The starting design was a 92-residue minibinder that laid its strands and neighbouring loops against a DUF3168 domain-containing protein. All structures and binding outcomes described here were computed, not measured.

Target: MYNFFIALQKFVNEQKIIPLYYEEASKKASFPYGVISDPIKTKLRYGELVYFDIFIWTTEPNTGIELEKKLQDLIKLLDGKIFSEERAVIYFEEQRPISDPEYTLIKKQMTFSIRLF

Starting binder: GNLPFKLVYYPARNEATLVISKKEAEKLKKELEEIMKKLKGYDPNNVILYIEIDGKDAKIFVALPKEAYKDFLKRIEKLAKENKGSKVEIVN

Predicted complex (target, then binder):
Amino acid sequence: MYNFFIALQKFVNEQKIIPLYYEEASKKASFPYGVISDPIKTKLRYGELVYFDIFIWTTEPNTGIELEKKLQDLIKLLDGKIFSEERAVIYFEEQRPISDPEYTLIKKQMTFSIRLF
Amino acid sequence: GNLPFKLVYYPARNEATLVISKKEAEKLKKELEEIMKKLKGYDPNNVILYIEIDGKDAKIFVALPKEAYKDFLKRIEKLAKENKGSKVEIVN
Repeated sequence: MYNFFIALQKFVNEQKIIPLYYEEASKKASFPYGVISDPIKTKLRYGELVYFDIFIWTTEPNTGIELEKKLQDLIKLLDGKIFSEERAVIYFEEQRPISDPEYTLIKKQMTFSIRLF
Repeated sequence: GNLPFKLVYYPARNEATLVISKKEAEKLKKELEEIMKKLKGYDPNNVILYIEIDGKDAKIFVALPKEAYKDFLKRIEKLAKENKGSKVEIVN
């Protein structure tokens, strides 16, 4: 599981869509960036399914067009993407806004699933 | 010989599982490899094809890029019809 998230982080960062961090961002991270949450594992009849979130940190409002284009690019990049060495397929599940009591930080939550073989 | 298998897949995904006796698993895997080689845009470094033994049975896990997956399924369903006793299960 940890190896998959390393591979995911490397893959997304190489595409230069949005910086991606695991569990917590660097103190010097520049907005916007994404943070991968700890996964929730569910056993299937034929293998494993893992749900995780990428929390998007930004100073842009939830209706920011530039950020939304980046998130759509991220979805297109990841949905159905095969990580053959990790024996995994990632799927996009949903995106929703998260209200932040601090008005300068706008979070979005992107939920993905991973089919592990 | 006859290779009776069960095909299990999710409609909205690009992965499938085939279940067969462990004695026949390598033969079925080779059949799947031959089918994959005929798919447009086939790349052996961008697929999953893996056997897991489960008692007397084996599970063959398959994942392919979305653009190749529909054709792969059609060919596997044809293969199922050619192998008496095979069946298809769709998981929602």

Binder Arg13, Asn14 and Glu15 gathered around target Tyr91, and Ile48 nestled against target Ile82, Arg87, Ala88 and Phe117. Binder Lys59 reached target Tyr46, while Lys66 paired with target Asp79. Below, residues belong to the binder unless marked as the target's.

## Mutant 1

The edits were Thr17 to Val, Val19 to Gln and Asn45 to Arg. Thr17 had grazed target Arg115, Val19 had no lasting partner, and the Asn45 backbone had hydrogen-bonded to target Ser84. The mutant ranked worse than the start. Val17 and Gln19 made no stable contact, Arg45 only brushed the target, and Asn14 lost its bond to target Gly80. The lost hydrogen bonds may have outweighed a new one from the Arg13 backbone.

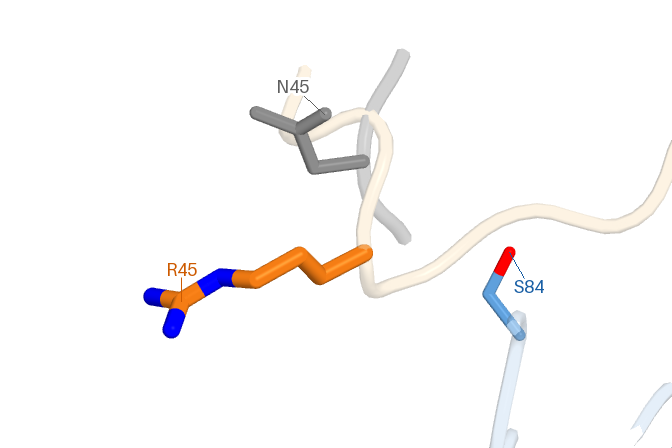
Asn45 to Arg beside target Ser84, with the old side chain gray, the new one orange and target residues blue. Only one of the repeated predictions is pictured each time, with dashes for its possible hydrogen bonds; the description keeps to bonds found in a majority of the models.

## Mutant 2

Tyr10 to Gln changed a loop residue without a regular partner, while Lys59 to Met and Ala63 to Glu changed residues resting on target Tyr46 and Ile82, respectively. This ranked far worse, with no reliable binding pose. A charge against hydrophobic target Ile82 was one plausible cause.

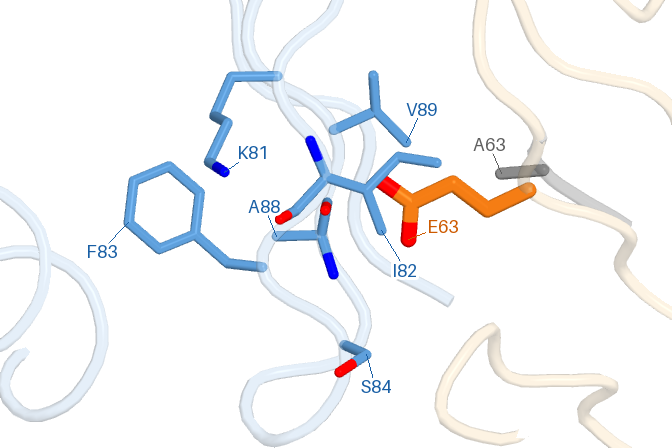
Ala63 to Glu, overlaid on the earlier design's pose, near target Ile82, Phe83 and Val89.

## Mutant 3

Tyr50 to His was paired with Lys59 to Arg. The tyrosine had lain against target Arg87 and hydrogen-bonded to it, and the lysine had touched target Tyr46. The pair ranked far worse and could not be placed with confidence, leaving no contacts to show which edit was responsible.

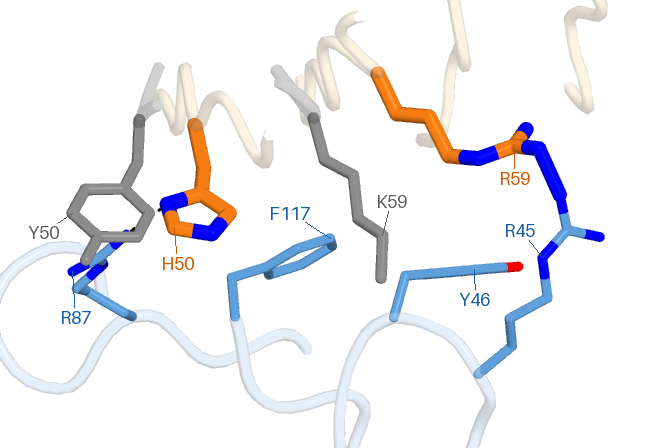
Tyr50 to His and Lys59 to Arg, with target Arg45, Tyr46, Arg87 and Phe117.

## Mutant 4

The edits were Glu15 to Asp and Val19 to Glu. Glu15 had hydrogen-bonded to target Tyr91 and formed a salt bridge with target Arg115, whereas Val19 was unengaged. The mutant ranked better and became the current lead, carrying both edits forward. Asp15 kept those interactions and added a backbone hydrogen bond to target Tyr91, perhaps because the shorter acid let the strand settle closer. Glu19 lay against target Tyr46 and hydrogen-bonded to it, so either edit could have helped.

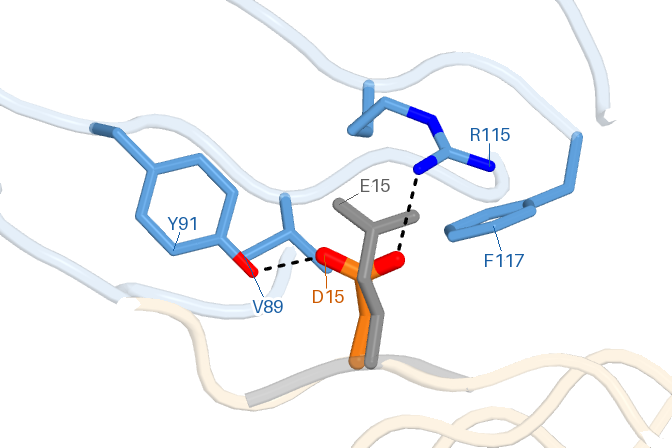
Glu15 to Asp among target Val89, Tyr91, Arg115 and Phe117.

## Mutant 5

This mutant combined Val8 to Ile, Tyr50 to Phe and Lys59 to Leu. In the current lead, Val8 and Lys59 touched target Tyr46, and Tyr50 bonded to target Arg87. It ranked far worse. Leu59 kept its contact, but Ile8 did not, and Asn14 left target Gly80. Phe50 rested on target Arg87 and Phe117 without a hydroxyl to bond with, which may have contributed.

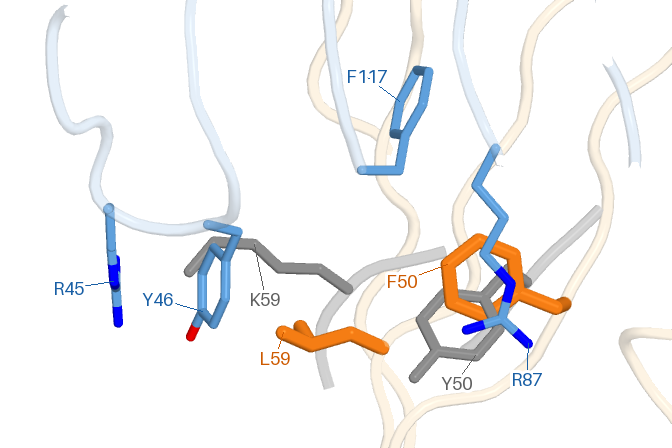
Tyr50 to Phe and Lys59 to Leu, with target Arg45, Tyr46, Arg87 and Phe117.

## Mutant 6

Phe61 to Ile replaced a ring lying against target Tyr46 and Phe117, and Pro65 to Phe replaced a residue skimming target Ile82. The result ranked far worse, and its pose was uncertain. Exchanging a rigid proline for a bulky ring may have disturbed the loop.

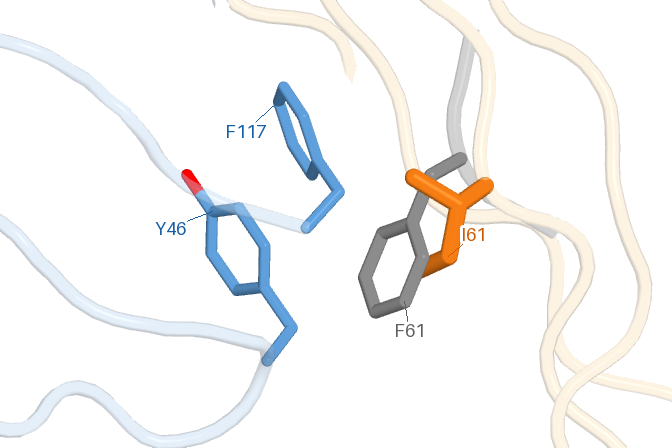
Phe61 to Ile beside target Tyr46 and Phe117.

## Mutant 7

Asp15 to Glu lengthened the acid bonded to target Tyr91 and Arg115, and Phe61 to Tyr added a hydroxyl to the ring touching target Tyr46 and Phe117. These edits ranked worse. Glu15 retained the salt bridge but not the hydrogen bonds to target Tyr91, and Tyr61 lost target Tyr46. Either loss could account for the decline.

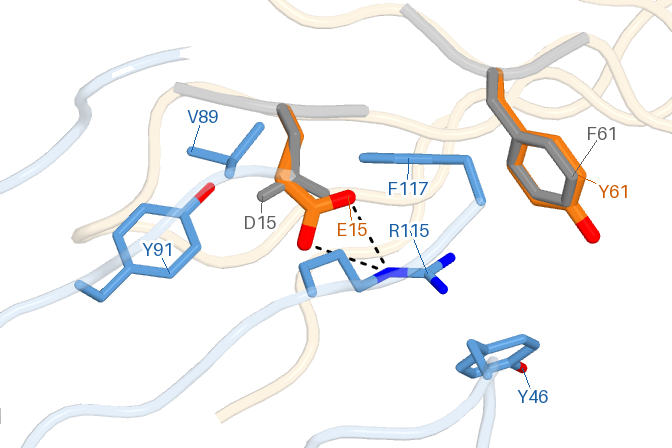
Asp15 to Glu and Phe61 to Tyr, with target Tyr46, Tyr91, Arg115 and Phe117.

## Mutant 8

The edits were Arg13 to Ile, Asp15 to Trp and Ala63 to Phe. The old residues had met target Tyr91, target Tyr91 and Arg115, and target Ile82, respectively. The mutant ranked far worse and yielded no dependable pose. Tryptophan could not supply the salt bridge, and the large rings may have crowded the interface.

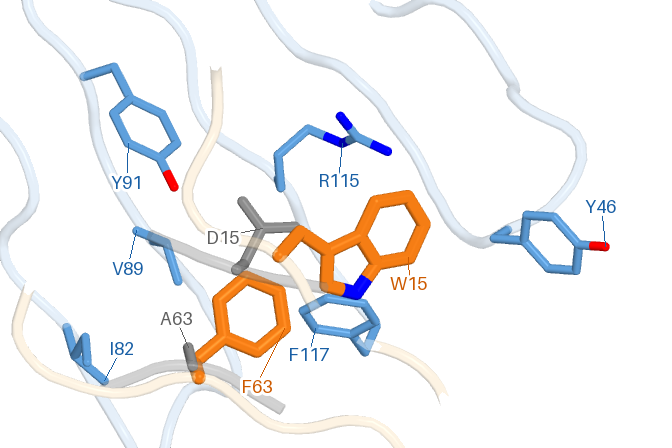
Asp15 to Trp and Ala63 to Phe, with target Ile82, Tyr91, Arg115 and Phe117.

## Mutant 9

Asp15 to Glu, at target Tyr91 and Arg115, came with Glu19 to Trp and Lys66 to Asn. Glu19 had bonded to target Tyr46, and Lys66 had paired with target Asp79. Together they ranked far worse. Glu15 lacked the backbone bond, Trp19 found no partner, and Asn66 traded the salt bridge for a hydrogen bond to the target Asp79 backbone. These polar losses probably added up.

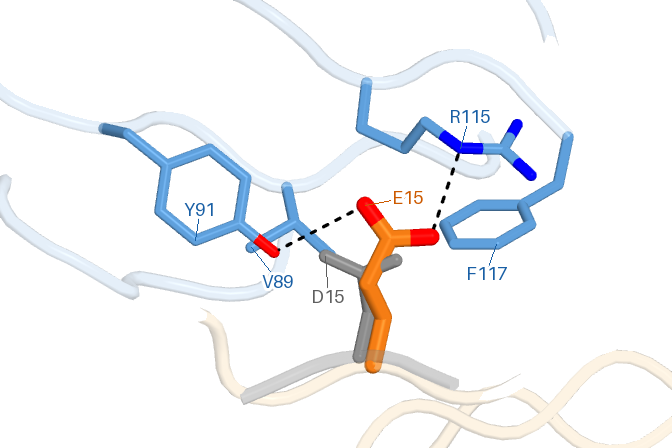
Asp15 to Glu near target Val89, Tyr91, Arg115 and Phe117.

## Mutant 10

Here Asp15 to Glu joined Tyr50 to Val and Phe61 to Ala. Asp15 had engaged target Tyr91 and Arg115, Tyr50 target Arg87, and Phe61 target Tyr46 and Phe117. The combination ranked far worse. Glu15 again lacked the backbone bond, Val50 could not hydrogen-bond to target Arg87, and Ala61 reached only target Phe117. New contacts elsewhere apparently did not compensate.

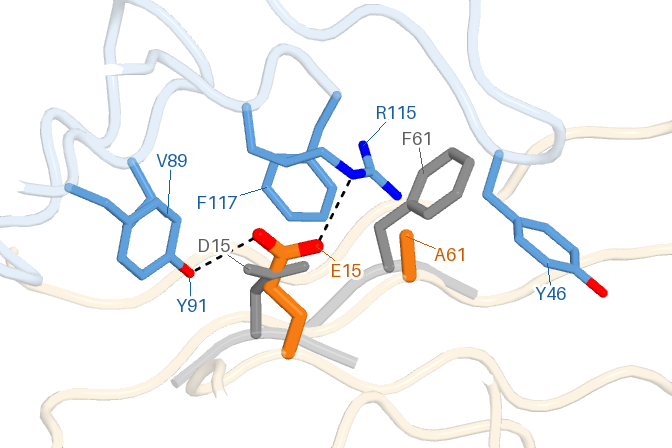
Asp15 to Glu and Phe61 to Ala, with target Tyr46, Tyr91, Arg115 and Phe117.

## Mutant 11

The edits were Arg13 to Leu, Thr17 to Asn and Glu19 to Tyr. Arg13 had leaned on target Tyr91, and the other two on target Tyr46. This mutant ranked far worse, with no trustworthy pose. Disturbing both neighbours of target Tyr46 was a possible but unisolated cause.

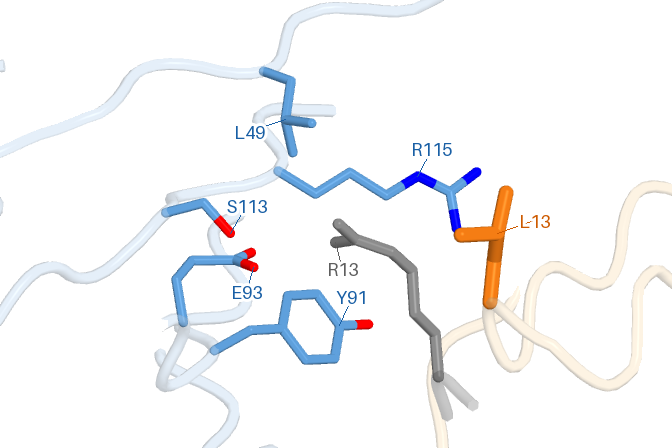
Arg13 to Leu near target Tyr91, Glu93 and Arg115.

## Mutant 12

Tyr50 to His, Lys59 to Gly and Phe61 to Asn altered residues touching target Arg87, target Tyr46, and target Tyr46 and Phe117, respectively. The mutant ranked better, and all three edits passed into the current lead. His50 preserved the hydrogen bond to target Arg87, Asn61 touched target Phe117, and Gly59 only grazed target Tyr46. Meanwhile, Glu52 met target Tyr46 and bonded to the target Gly47 backbone, and Asp54 formed a salt bridge with target Arg45.

Smaller side chains, with one less positive charge, may have let this target loop approach the binder's acids. His50 had also appeared in mutant 3, so its effect seemed to depend on its surroundings.

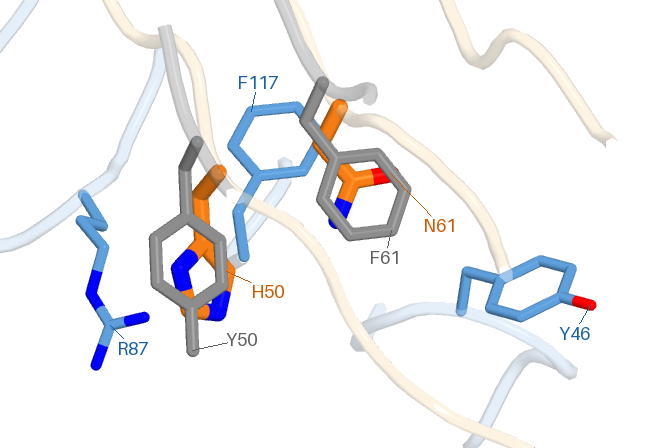
Tyr50 to His and Phe61 to Asn, with target Tyr46, Arg87 and Phe117.

## Mutant 13

Thr17 to Tyr and Glu52 to Pro changed residues against target Tyr46, the latter also bonded to target Gly47. They ranked far worse, and no convincing pose emerged. Proline removed the bonding side chain and may also have distorted the strand.

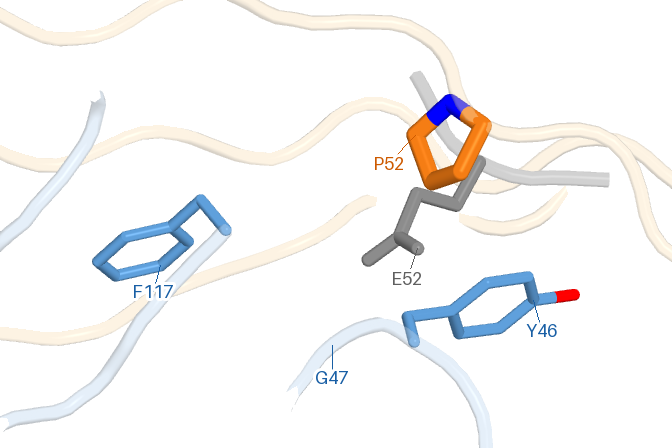
Glu52 to Pro beside target Tyr46, Gly47 and Phe117.

## Mutant 14

The edits were Asn14 to Leu, Val47 to Arg and Asn61 to Tyr. Asn14 had bonded to target Gly80 and Tyr91, Val47 had brushed target Ile82 and Ser84, and Asn61 had touched target Phe117. The mutant ranked far worse, its placement unresolved. Leucine's side chain could not bond to target Gly80, and the added bulk elsewhere may have interfered.

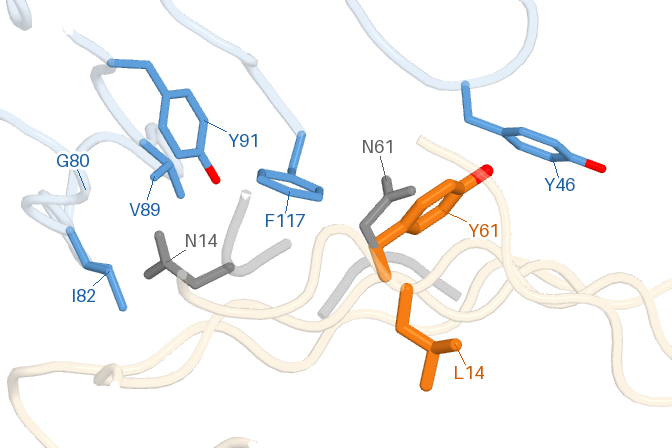
Asn61 to Tyr and Asn14 to Leu, with target Gly80, Tyr91 and Phe117.

## Mutant 15

Arg13 to Leu accompanied His50 to Trp. Arg13 had rested on target Tyr91 and paired with target Glu93, though close to the like charge of target Arg115; His50 had bonded to target Arg87. The ranking was about the same, and the current lead stayed. Both new residues kept the packing without the polar bonds. Relief of charge repulsion, the broad tryptophan ring and a new Val47 backbone bond to target Ser84 may have offset those losses.

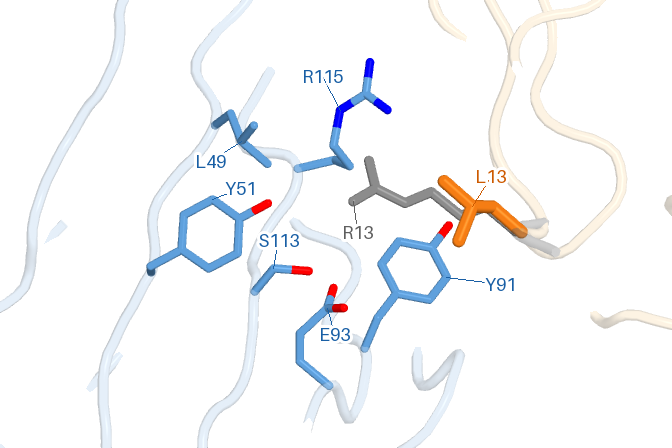
Arg13 to Leu among target Tyr51, Tyr91, Glu93 and Arg115.

## Mutant 16

Glu19 to Leu and Ala63 to Arg replaced residues touching target Tyr46 and Ile82, respectively. The mutant ranked far worse and lacked a credible pose. Every mutant enlarging Ala63 had fared this way, suggesting limited room, although each carried other edits.

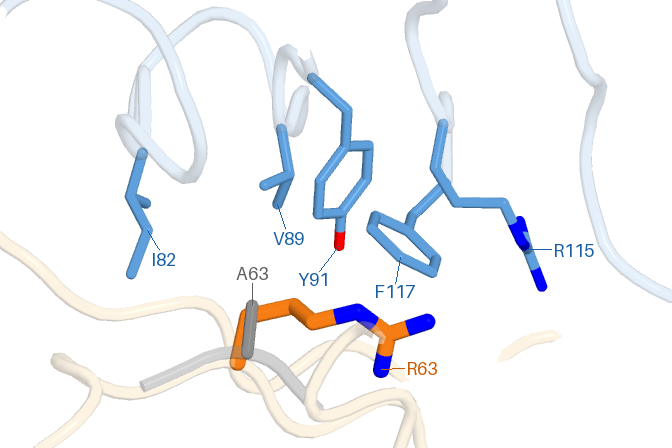
Ala63 to Arg near target Ile82, Val89 and Phe117.

## What the predictions favored

Mutant 12 was the best design overall and ranked far better than the start. It carried Glu15 to Asp, Val19 to Glu, Tyr50 to His, Lys59 to Gly and Phe61 to Asn.

Final binder: GNLPFKLVYYPARNDATLEISKKEAEKLKKELEEIMKKLKGYDPNNVILHIEIDGKDAGINVALPKEAYKDFLKRIEKLAKENKGSKVEIVN

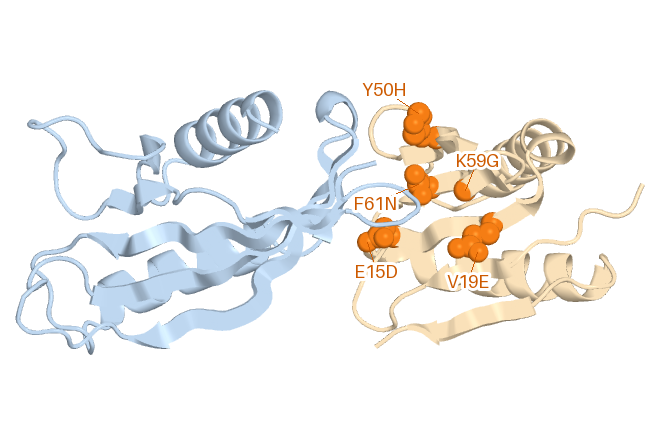
The final complex, with the target pale blue, the binder pale orange and side chains that differ from the start as orange spheres.

The predictions favored a short acid at binder position 15, serving target Tyr91 and Arg115, with Asn14 bonded to target Gly80. Hydrophobic Ile48 and small Ala63 covered target Ile82, and Lys66 complemented target Asp79. Target Arg87 suited a ring at position 50 that either hydrogen-bonded or offered a broad face. Around target Arg45, Tyr46 and Gly47, the predictions favored Thr17 and acids at 19, 52, 54 and 57, together with small residues at 59 and 61.

Changes to avoid, all inferred from combined edits, were a longer or uncharged residue at 15, hydrophobic replacements for Glu19, bulk at 63, proline at 52, and loss of the polar side chain at 14 or the charge at 66.